Scientist: Our target is large ribosomal subunit protein uL24 from Sulfurisphaera tokodaii: MVSHKPSKQRLLLYNLPKHQRHKLLTAKLSKELQQQYGIKRLAIRKGDTVKVMRGDKDVLNFEGKVVEVNRKTGRIAIEGLTRKKADGTPVYRWIHASKVIITKLDLSDAKRKEIIERKRKAREEYLKKKEQTTEAK

The starting binder is an antibody Fv: VH: QVQLVQSGAEVKKPGASVKVSCKAFGYTSRFYLIHWVRQAPGQGLEWVGWINFYSGGTNYAQKFQGRVTMTRDTSISTAYMELSRLRSDDTAVYYCARRKYVLLYLDIWGQGTMVTVSS VL: DIQMTQSPSSVSASVGDRVTIACRASESVQNELNWYQQRPGKAPQLLIYAANKLYSGVPSRFSGSGSGTDFTLTINSLQPEDFATYYCQQTYSPKLTFGGGTKLEIK

Predicted complex (target, then binder):
């Protein structure tokens, strides 16, 4: 009877709300971008440039443009980061978003600029409250 | 209205340092960037760098790396740019400008500070 | 660093003319390109942002176009007050860069 608990937990993970699946693709911005935009993290999009910060030696420090994203797995494909199948066919080496940082943003979508502004404002409000609490003590 | 007021003109000898100030008026928060842009006589605009006024984080053009230091004092709403080991080709008007939003444009500029480097 | 190349370096034109100024980036800056006007002895003033968006208070005779690496500023029906130097500037990189400028001489 309780044998279905593991499968129920797996089902809940696969059925995450669309908003929460978006978090699976979230990565840190580079230090420069964090300072420039006033935010720390953002969901990766196709067209962003990322740098691999963790992983096998043959992928570590690889930097390139994101050509595909998989919102269900939280993984990305990076231009030029491939491996060959037995028949010589190149396939992408999919990297989890948690292993990369964003070094350039694709800002062609005006809605993304709105998202960045909203996150920046939220972070500013958080920091203002933190400062007020510190001063009151 | 928002306004940036810069320190007065400076005359310096080669090898000295100069520190230019940029005071913000009409601002209600500390969450912005201050950019520094210079212009030698008869020449174009050259970006020197920016400082994040809240965090103090900086980014400098490669040409100035190691010679420029940008700081700020949040208690008096003032940003500073210090350029060391001055040369005659550092003679220029130095502007500060505030970045507006994520659109990264410079719509509020200081009046400029002339720095003359001569023997 | 992203290099910005402006052409021409100077142009002479008459009041009422249409003037076109080009700006080329060494790599794609998407639409993150601004245009500034600088009158002699004054600080630069923003004209166009995000390649083609007119800044508040700027006359509609100014327009911008382009994306990626190639951009254009157009001034329709040139006025005497348009005598100035014009700069493009990319904001795609954390390290900003300006074009070399285009000096517009009336007449």
């Amino acid at each position: 009877m309780v044998s279905h608990k593991p499968s129920k937990q797996r089902l809940l993970l696969y059925n995450l709300p669309k908003h929460q699946r978006h978090k699976l693709l979230t990565a840190k911005l580079s230090k420069e971008l964090q300072q420039q935009y006033g935010i720390k993290r953002l969901a990766i999009r196709k067209g962003d440039t990322v740098k691999v910060m963790r992983g096998d030696k043959d992928v570590l420090n690889f930097e390139g443009k994101v050509v595909e994203v998989n919102r269900k797995t939280g993984r990305i494909a990076i231009e030029g980061l491939t491996r060959k199948k037995a028949d010589g066919t190149p396939v992408y080496r999919w990297i989890h978003a948690s292993k990369v940082i964003i070094t350039k943003l694709d800002l062609s979508d005006a809605k993304r600029k709105e998202i960045i502004e909203r996150k920046r404002k939220a972070r500013e409000e958080y920091l203002k409250k933190k400062e007020q609490t510190t001063e009151a003590k | 209205q928002v306004q940036l007021v810069q320190s007065g003109a400076e005359v310096k000898k080669p090898g000295a340092s100069v520190k230019v100030s940029c005071k913000a008026f009409g601002y209600t928060s500390r969450f912005y960037l201050i950019h520094w842009v210079r212009q030698a006589p008869g020449q174009g605009l050259e970006w020197v760098g920016w400082i994040n006024f809240y965090s103090g984080g900086t980014n400098y053009a490669q040409k100035f790396q190691g010679r420029v230091t940008m700081t700020r004092d949040t208690s008096i709403s003032t940003a500073y740019m210090e350029l060391s080991r001055l040369r005659s080709d550092d003679t220029a008007v130095y502007y500060c400008a505030r970045r507006k939003y994520v659109l990264l444009y410079l719509d509020i500029w200081g009046q400029g500070t002339m720095v003359t480097v001569s023997s | 660093d992203i290099q910005m190349t402006q052409s021409p370096s100077s142009v002479s034109a008459s009041v009422g003319d249409r003037v076109t100024i080009a700006c080329r980036a060494s790599e794609s800056v998407q639409n993150e390109l601004n245009w500034y006007q600088q009158r002699p002895g004054k600080a630069p003033q923003l004209l166009i942002y995000a390649a083609n968006k007119l800044y508040s208070g700027v006359p509609s005779r100014f327009s911008g176009s382009g994306s990626g690496t190639d951009f254009t500023l157009t001034i329709n029906s040139l006025q005497p007050e348009d005598f100035a130097t014009y700069y493009c500037q990319q904001t795609y990189s954390p390290k900003l860069t300006f074009g070399g400028g285009t000096k517009l001489e009336i007449k």

Where does it sit?

Colleague: Against the target's helical stretches at Glu32 to Tyr37 and Lys113 to Glu131, and the strand and loop from Lys104 to Ser108. All structures and effects on binding here are computed, not measured. I label binder residues VH or VL, numbered sequentially along each chain; unlabelled residues are the target's.

Scientist: VL Gln30, in CDR-L1, lies against Asp106 and hydrogen-bonds to the backbone of Leu107 and Ser108. Say we put tyrosine in its place. Gain, loss, or no real change in binding?

Colleague: A large predicted gain, making this variant the baseline. Tyrosine trades those bonds for packing along all three residues, and VL Tyr92 now meets Leu107, although VL Lys95 loses its salt bridge to target Glu32. A broad ring probably covers this loop better.

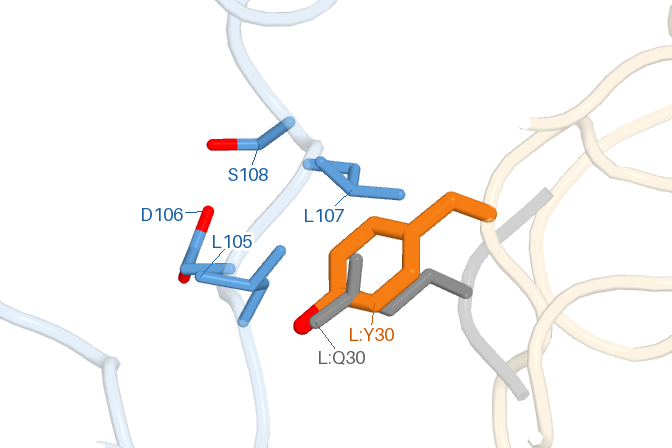
Tyrosine (orange) in place of VL Gln30 (gray), with target Leu105 to Ser108 in blue. Only one of the repeated predictions is pictured each time, with dashes for its possible hydrogen bonds; only those that persist from model to model count as bonds in the text.

Scientist: VL Tyr30 now covers that loop, while VH Leu103 in CDR-H3 has no lasting contact. Do aspartate in place of VL Tyr30 and proline in place of VH Leu103 render the binder less effective?

Colleague: Yes, less effective, by prediction. Aspartate bonds to the loop's backbone but brings negative charge near Asp106, and proline finds no partner. Losing the ring may be the cost, though proline could contribute.

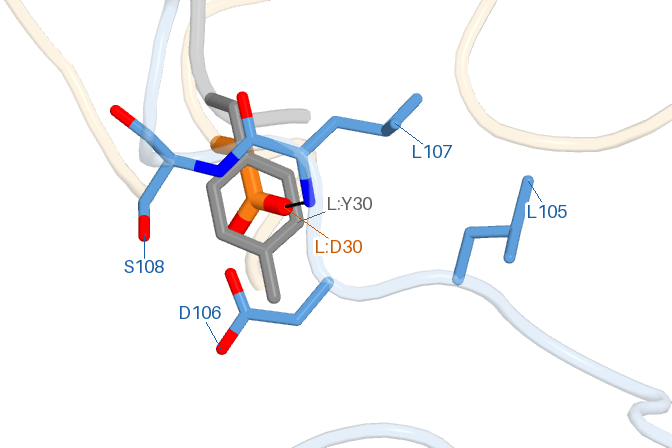
Aspartate in place of VL Tyr30, with target Leu105 to Ser108.

Scientist: VH Leu33 rests on Gln36, and VH Gly57 grazes Gln35. Explain briefly how tyrosine in place of the leucine and phenylalanine in place of the glycine change binding.

Colleague: They leave predicted binding about as is, so neither is kept. Both rings reach Gln35, and tyrosine bonds to its backbone while VH Asn52 stops doing so, perhaps an even exchange.

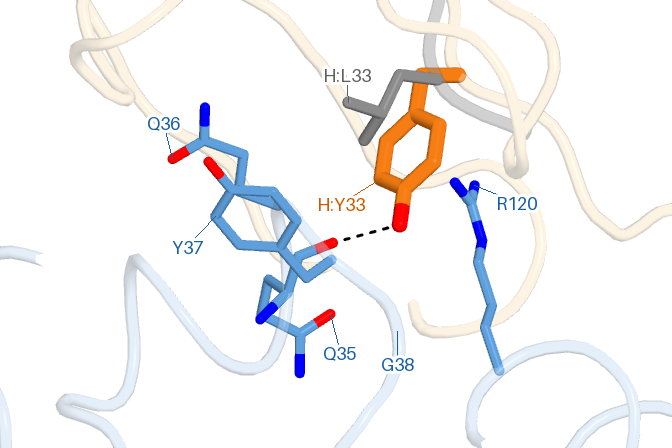
Tyrosine in place of VH Leu33, with target Gln35 to Gly38 and Arg120.

Scientist: VL Tyr92, in CDR-L3, lies against Leu105 and Leu107 and bonds to the Leu105 backbone. Does alanine in its place, with leucine in place of VH Gly57 near Gln35, weaken binding?

Colleague: Yes, greatly, in the prediction. Leucine reaches Gln35, but alanine only brushes Lys104, and VL Tyr30 slips off Leu107 and Ser108. The two tyrosines probably support each other on this loop.

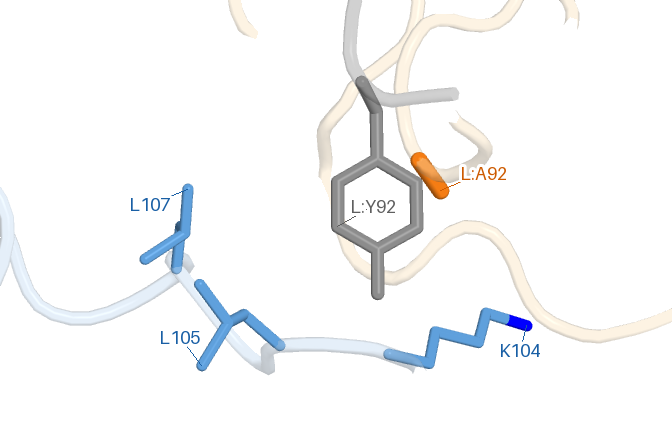
Alanine in place of VL Tyr92, with target Lys104, Leu105 and Leu107.

Scientist: VL Glu27 forms a salt bridge with Lys104. Say we put tyrosine in its place. Gain, loss, or no real change?

Colleague: No real change is predicted, and the baseline stays. Tyrosine holds no steady contact, suggesting that the bridge is dispensable.

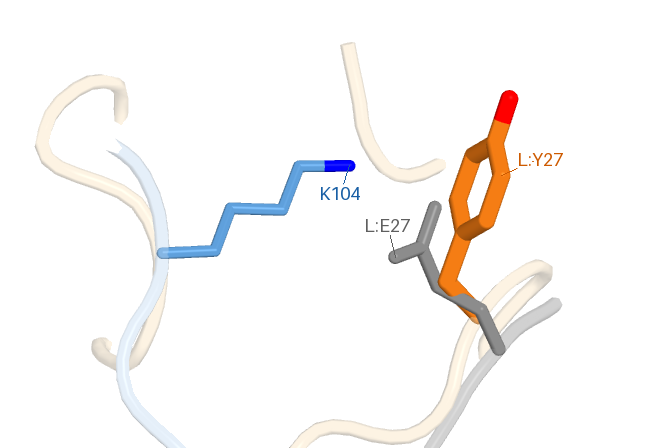
Tyrosine in place of VL Glu27, with target Lys104.

Scientist: Neither VH Leu103 nor VH Leu104 steadily touches the target. Do glutamine in place of the first and asparagine in place of the second make the binder less effective?

Colleague: No, more effective in the prediction, and both join the baseline. Glutamine stays free, and asparagine only skims Gln36, Tyr37 and Lys113. However, VH Tyr101 now meets Gln36, and the VH Val102 backbone bonds to Lys113. The polar pair may help by letting CDR-H3 settle differently.

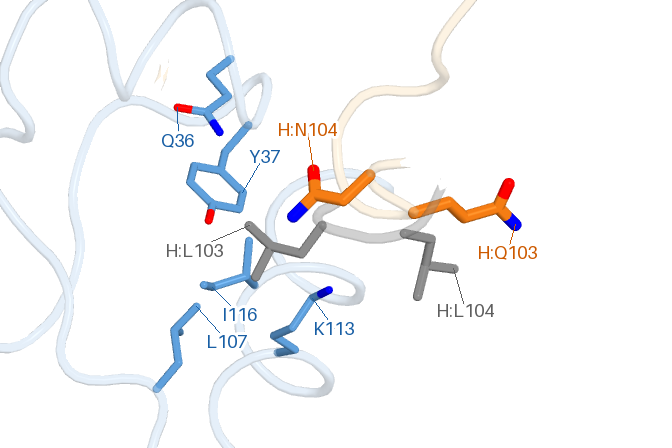
Glutamine and asparagine in place of VH Leu103 and VH Leu104, with target Gln36, Tyr37, Leu107, Lys113 and Ile116.

Scientist: In CDR-L3, VL Lys95 grazes target Glu32, and VL Leu96 has no stable contact. How do threonine in place of the lysine and serine in place of the leucine change binding?

Colleague: They boost predicted binding slightly, and both are carried forward. Neither holds the target, so the effect looks indirect: VH Asn52 and VH Ser55 regain hydrogen bonds to Gln35, and VL Pro94 meets target Leu33.

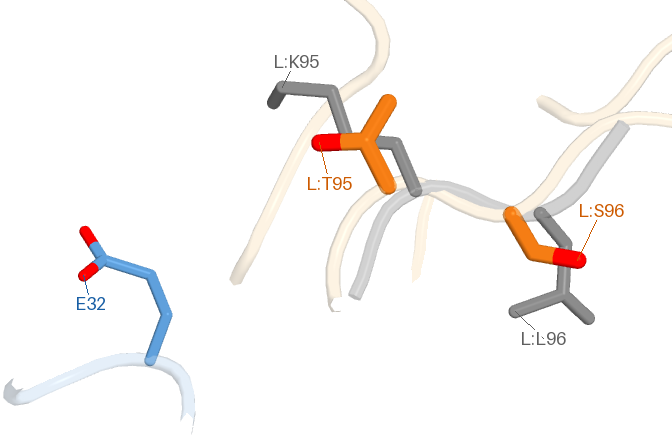
Threonine and serine in place of VL Lys95 and VL Leu96, with target Glu32.

Scientist: VL Pro94 sits on target Glu32 and Leu33. Does alanine in its place, with tyrosine in place of VL Glu27, the partner of Lys104, weaken binding?

Colleague: No, predicted binding looks unaffected, and the baseline stands. Alanine makes only glancing contact, while tyrosine hydrogen-bonds to Lys104. The proline's packing seems not to be essential.

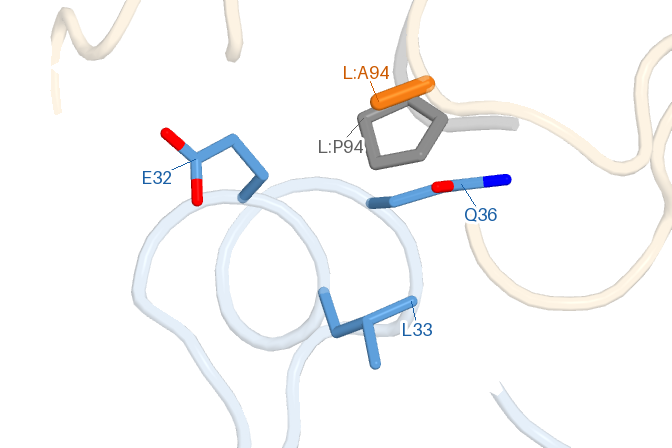
Alanine in place of VL Pro94, with target Glu32, Leu33 and Gln36.

Scientist: VH Tyr101 touches Gln36, Tyr37, Gly38 and Arg120. Say we put leucine in its place. Gain, loss, or no real change?

Colleague: No real change in computed binding, so tyrosine stays. Leucine keeps those contacts except Gly38, suggesting that nonpolar bulk suffices here.

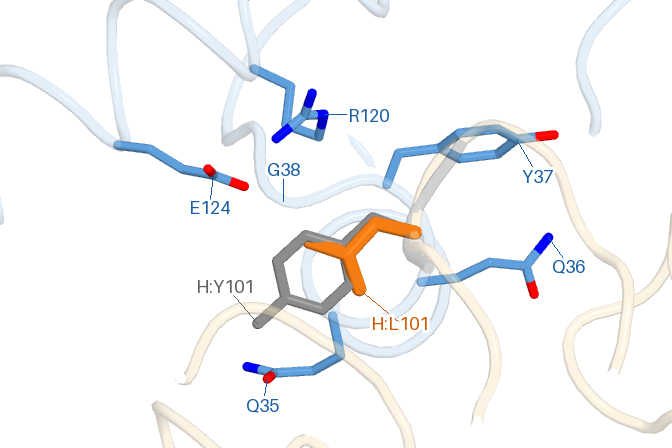
Leucine in place of VH Tyr101, with target Gln35 to Gly38, Arg120 and Glu124.

Scientist: VL Glu32 lies against Leu107 and Lys113, forming a salt bridge with the lysine. Does aspartate in its place, with leucine in place of VL Pro94 on target Glu32 and Leu33, render the binder less effective?

Colleague: No, about equally effective as modelled, and neither is kept. The shorter acid loses the packing but preserves the bridge, which may be what matters. Leucine covers the proline's patch and adds Gln36.

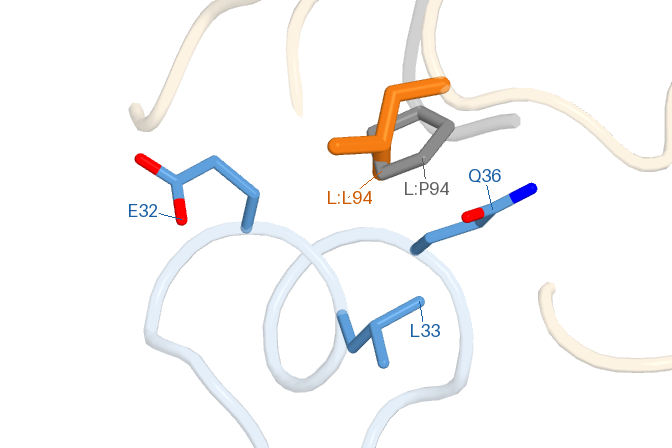
Leucine in place of VL Pro94, with target Glu32, Leu33 and Gln36.

Scientist: Take tyrosine in place of that bridging VL Glu32, and threonine in place of VL Ser93, which brushes Gln36. How does binding change?

Colleague: Predicted binding erodes severely. The binder cannot be placed reliably, so its new contacts are unknown. Swapping the charged partner of Lys113 for a bulky ring is a plausible cause, but the mutations are not separated.

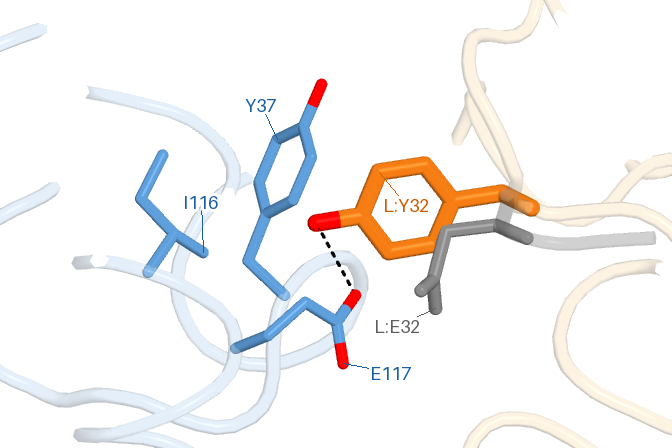
Tyrosine in place of VL Glu32, with the old binder laid onto the new pose and target Tyr37, Ile116 and Glu117 drawn.

Scientist: VH Tyr101 spans Gln36 to Gly38 and Arg120, and VL Tyr30 covers Asp106 to Ser108. Do glutamate in place of the first and tryptophan in place of the second weaken binding?

Colleague: Yes, they are predicted to. Tryptophan keeps the loop contacts. Glutamate pairs with Arg120 but sits near Glu124, and VH Val102 leaves Ile116 and Arg120. Repulsion and lost packing may outweigh the new salt bridge, though tryptophan could share the blame.

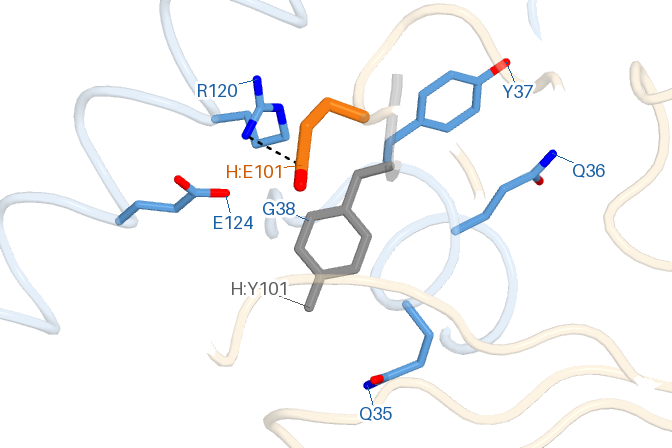
Glutamate in place of VH Tyr101, with target Gln35 to Gly38, Arg120 and Glu124.

Scientist: VH Arg30 pairs with Glu131, while VL Tyr92 holds Gln36, Leu105 and Leu107. Say we put asparagine in place of the arginine and isoleucine in place of the tyrosine. Gain, loss, or no real change?

Colleague: A large predicted loss. Asparagine has no partner, isoleucine rests on Lys104 instead, and VL Tyr30 loses Leu107. This echoes alanine at VL 92, although the missing salt bridge may also count.

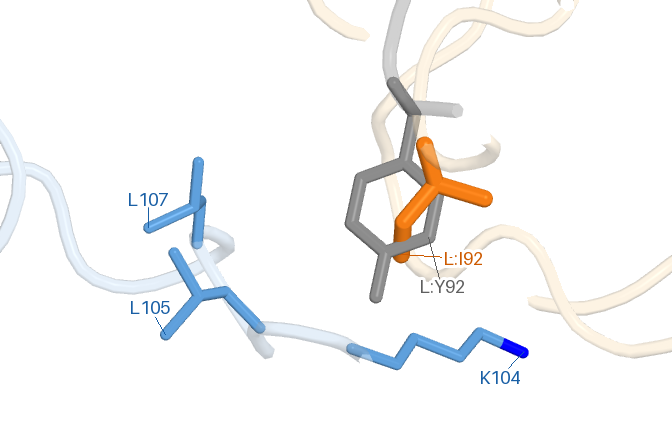
Isoleucine in place of VL Tyr92, with target Lys104, Leu105 and Leu107.

Scientist: VH Phe31, in CDR-H1, lies on Glu124, Leu127 and Lys128; VH Asn104 skims Tyr37 and Lys113. Do asparagine in place of VH Phe31 and aspartate in place of VH Asn104 make the binder less effective?

Colleague: Yes, far less effective, by prediction. Aspartate gains a salt bridge to Lys113, but the new asparagine hardly reaches the helix, and VH Tyr101 loses Tyr37 and Gly38. A small polar group probably cannot replace the ring's nonpolar packing.

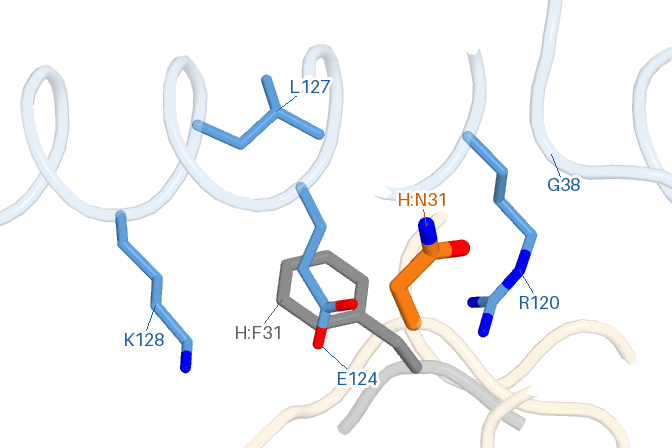
Asparagine in place of VH Phe31, with target Gly38, Arg120, Glu124, Leu127 and Lys128.

Scientist: VH Arg99 leans on Gln36. Explain how valine in its place, with glutamate in place of VL Tyr30 on the Asp106 loop, changes binding.

Colleague: The pair erodes modelled binding. Valine loses touch with the target, while glutamate bonds to the loop's backbone but approaches the like-charged Asp106. As with aspartate, such bonds seem a poor substitute for the ring, though valine may contribute.

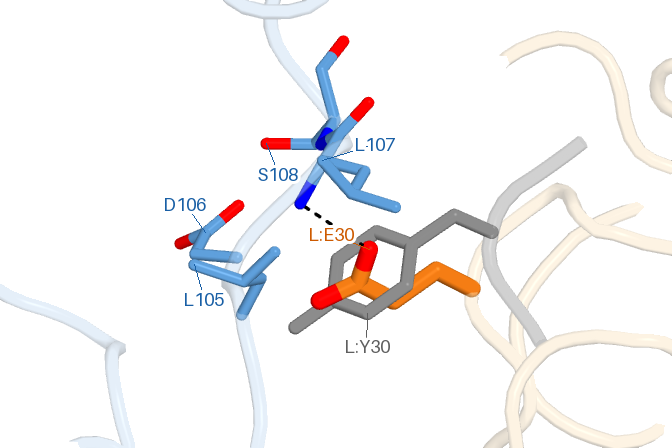
Glutamate in place of VL Tyr30, with target Leu105 to Ser108.

Scientist: Does serine in place of the loop-covering VL Tyr30, with leucine back in place of VH Asn104 near Tyr37 and Lys113, weaken binding?

Colleague: Yes, predicted binding falls sharply. Leucine meets Tyr37, but serine only grazes Leu107 and Ser108, and VH Val102 loses its bond to Lys113. Serine is probably too small, and the leucine may undo part of an earlier gain.

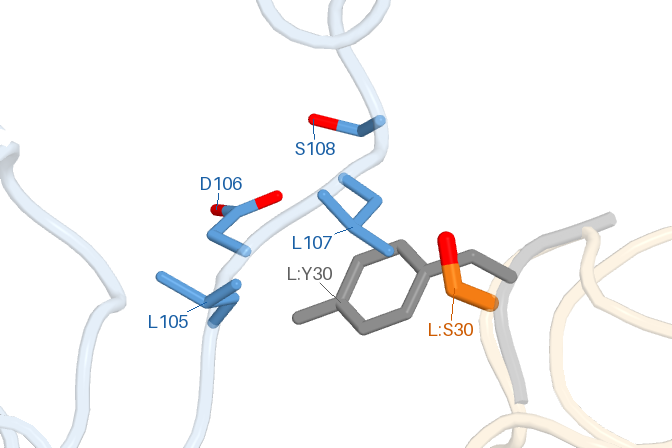
Serine in place of VL Tyr30, with target Leu105 to Ser108.

Scientist: Say the only mutation is isoleucine in place of VL Tyr30, over Asp106 to Ser108. Gain, loss, or no real change?

Colleague: A large computed loss. Isoleucine touches Asp106 and Ser108 but misses Leu107. This variant isolates the position and suggests that hydrophobicity is not enough without the ring's reach and flat shape.

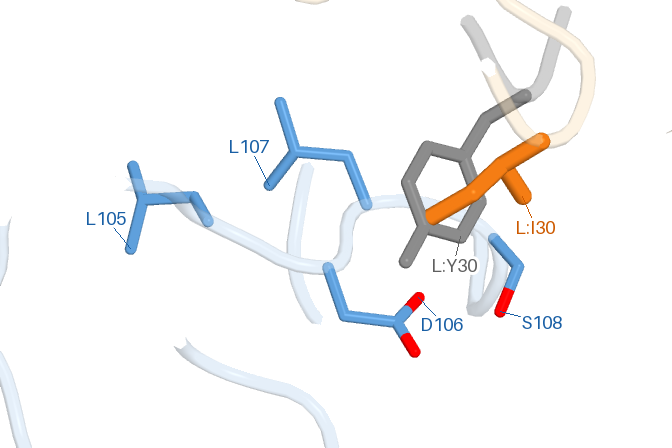
Isoleucine in place of VL Tyr30, with target Leu105 to Ser108.

Scientist: VL Thr91 bonds through its backbone to Gln36. Does serine in its place, with asparagine in place of VL Tyr30 on that same target loop, render the binder less effective?

Colleague: Yes, much less effective in the prediction. Asparagine bonds to Asp106 without packing along the loop, and serine scarcely reaches Gln36. The missing ring is again the likely cause, though not isolated here.

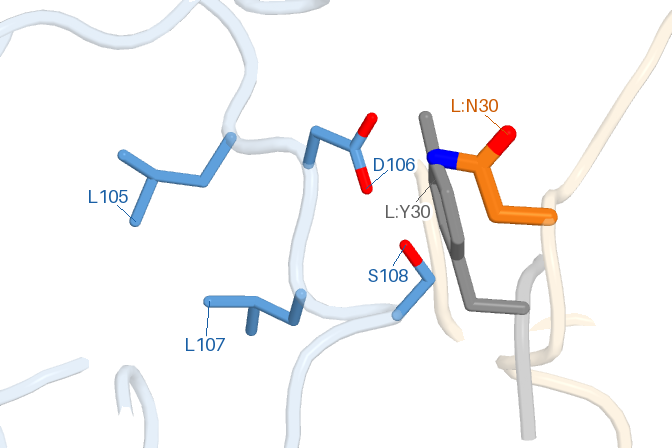
Asparagine in place of VL Tyr30, with target Leu105 to Ser108.

Scientist: Which design ranks best overall?

Colleague: The one carrying VL Tyr30, VH Gln103, VH Asn104, VL Thr95 and VL Ser96. It is predicted to bind far better than the start, with a confidently modelled interface: VH: QVQLVQSGAEVKKPGASVKVSCKAFGYTSRFYLIHWVRQAPGQGLEWVGWINFYSGGTNYAQKFQGRVTMTRDTSISTAYMELSRLRSDDTAVYYCARRKYVQNYLDIWGQGTMVTVSS VL: DIQMTQSPSSVSASVGDRVTIACRASESVYNELNWYQQRPGKAPQLLIYAANKLYSGVPSRFSGSGSGTDFTLTINSLQPEDFATYYCQQTYSPTSTFGGGTKLEIK

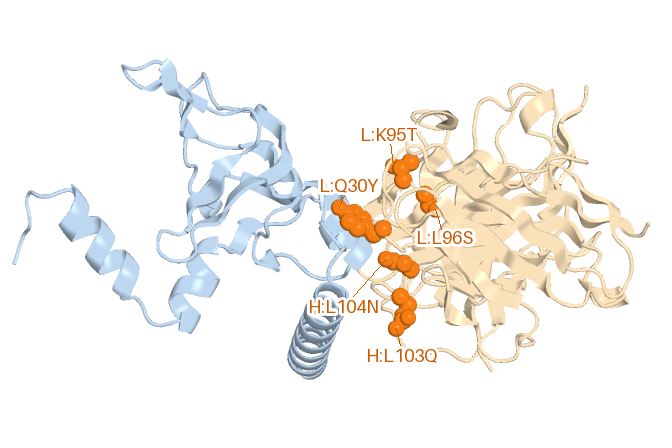
The final complex, with the target pale blue, the binder pale orange and side chains that differ from the start as orange spheres.

Scientist: So what does this target want from a binder?

Colleague: The predictions favor tyrosines at VL 30 and VL 92 covering Leu105 to Ser108, with the clearest evidence at VL 30. Paired mutations also point to an acid at VL 32 facing Lys113, phenylalanine at VH 31 against the helix around Leu127, and neutral polar residues at VH 103 and VH 104. Small polar residues at VL 95 and VL 96 add a little.

There is latitude at VL 27 and VL 94, and VH 101 accepts leucine as well as tyrosine. The predictions argue against giving up the rings at VL 30, VL 92 or VH 31, and against variants placing acids beside Asp106 or Glu124, even when a new hydrogen bond or salt bridge comes with them.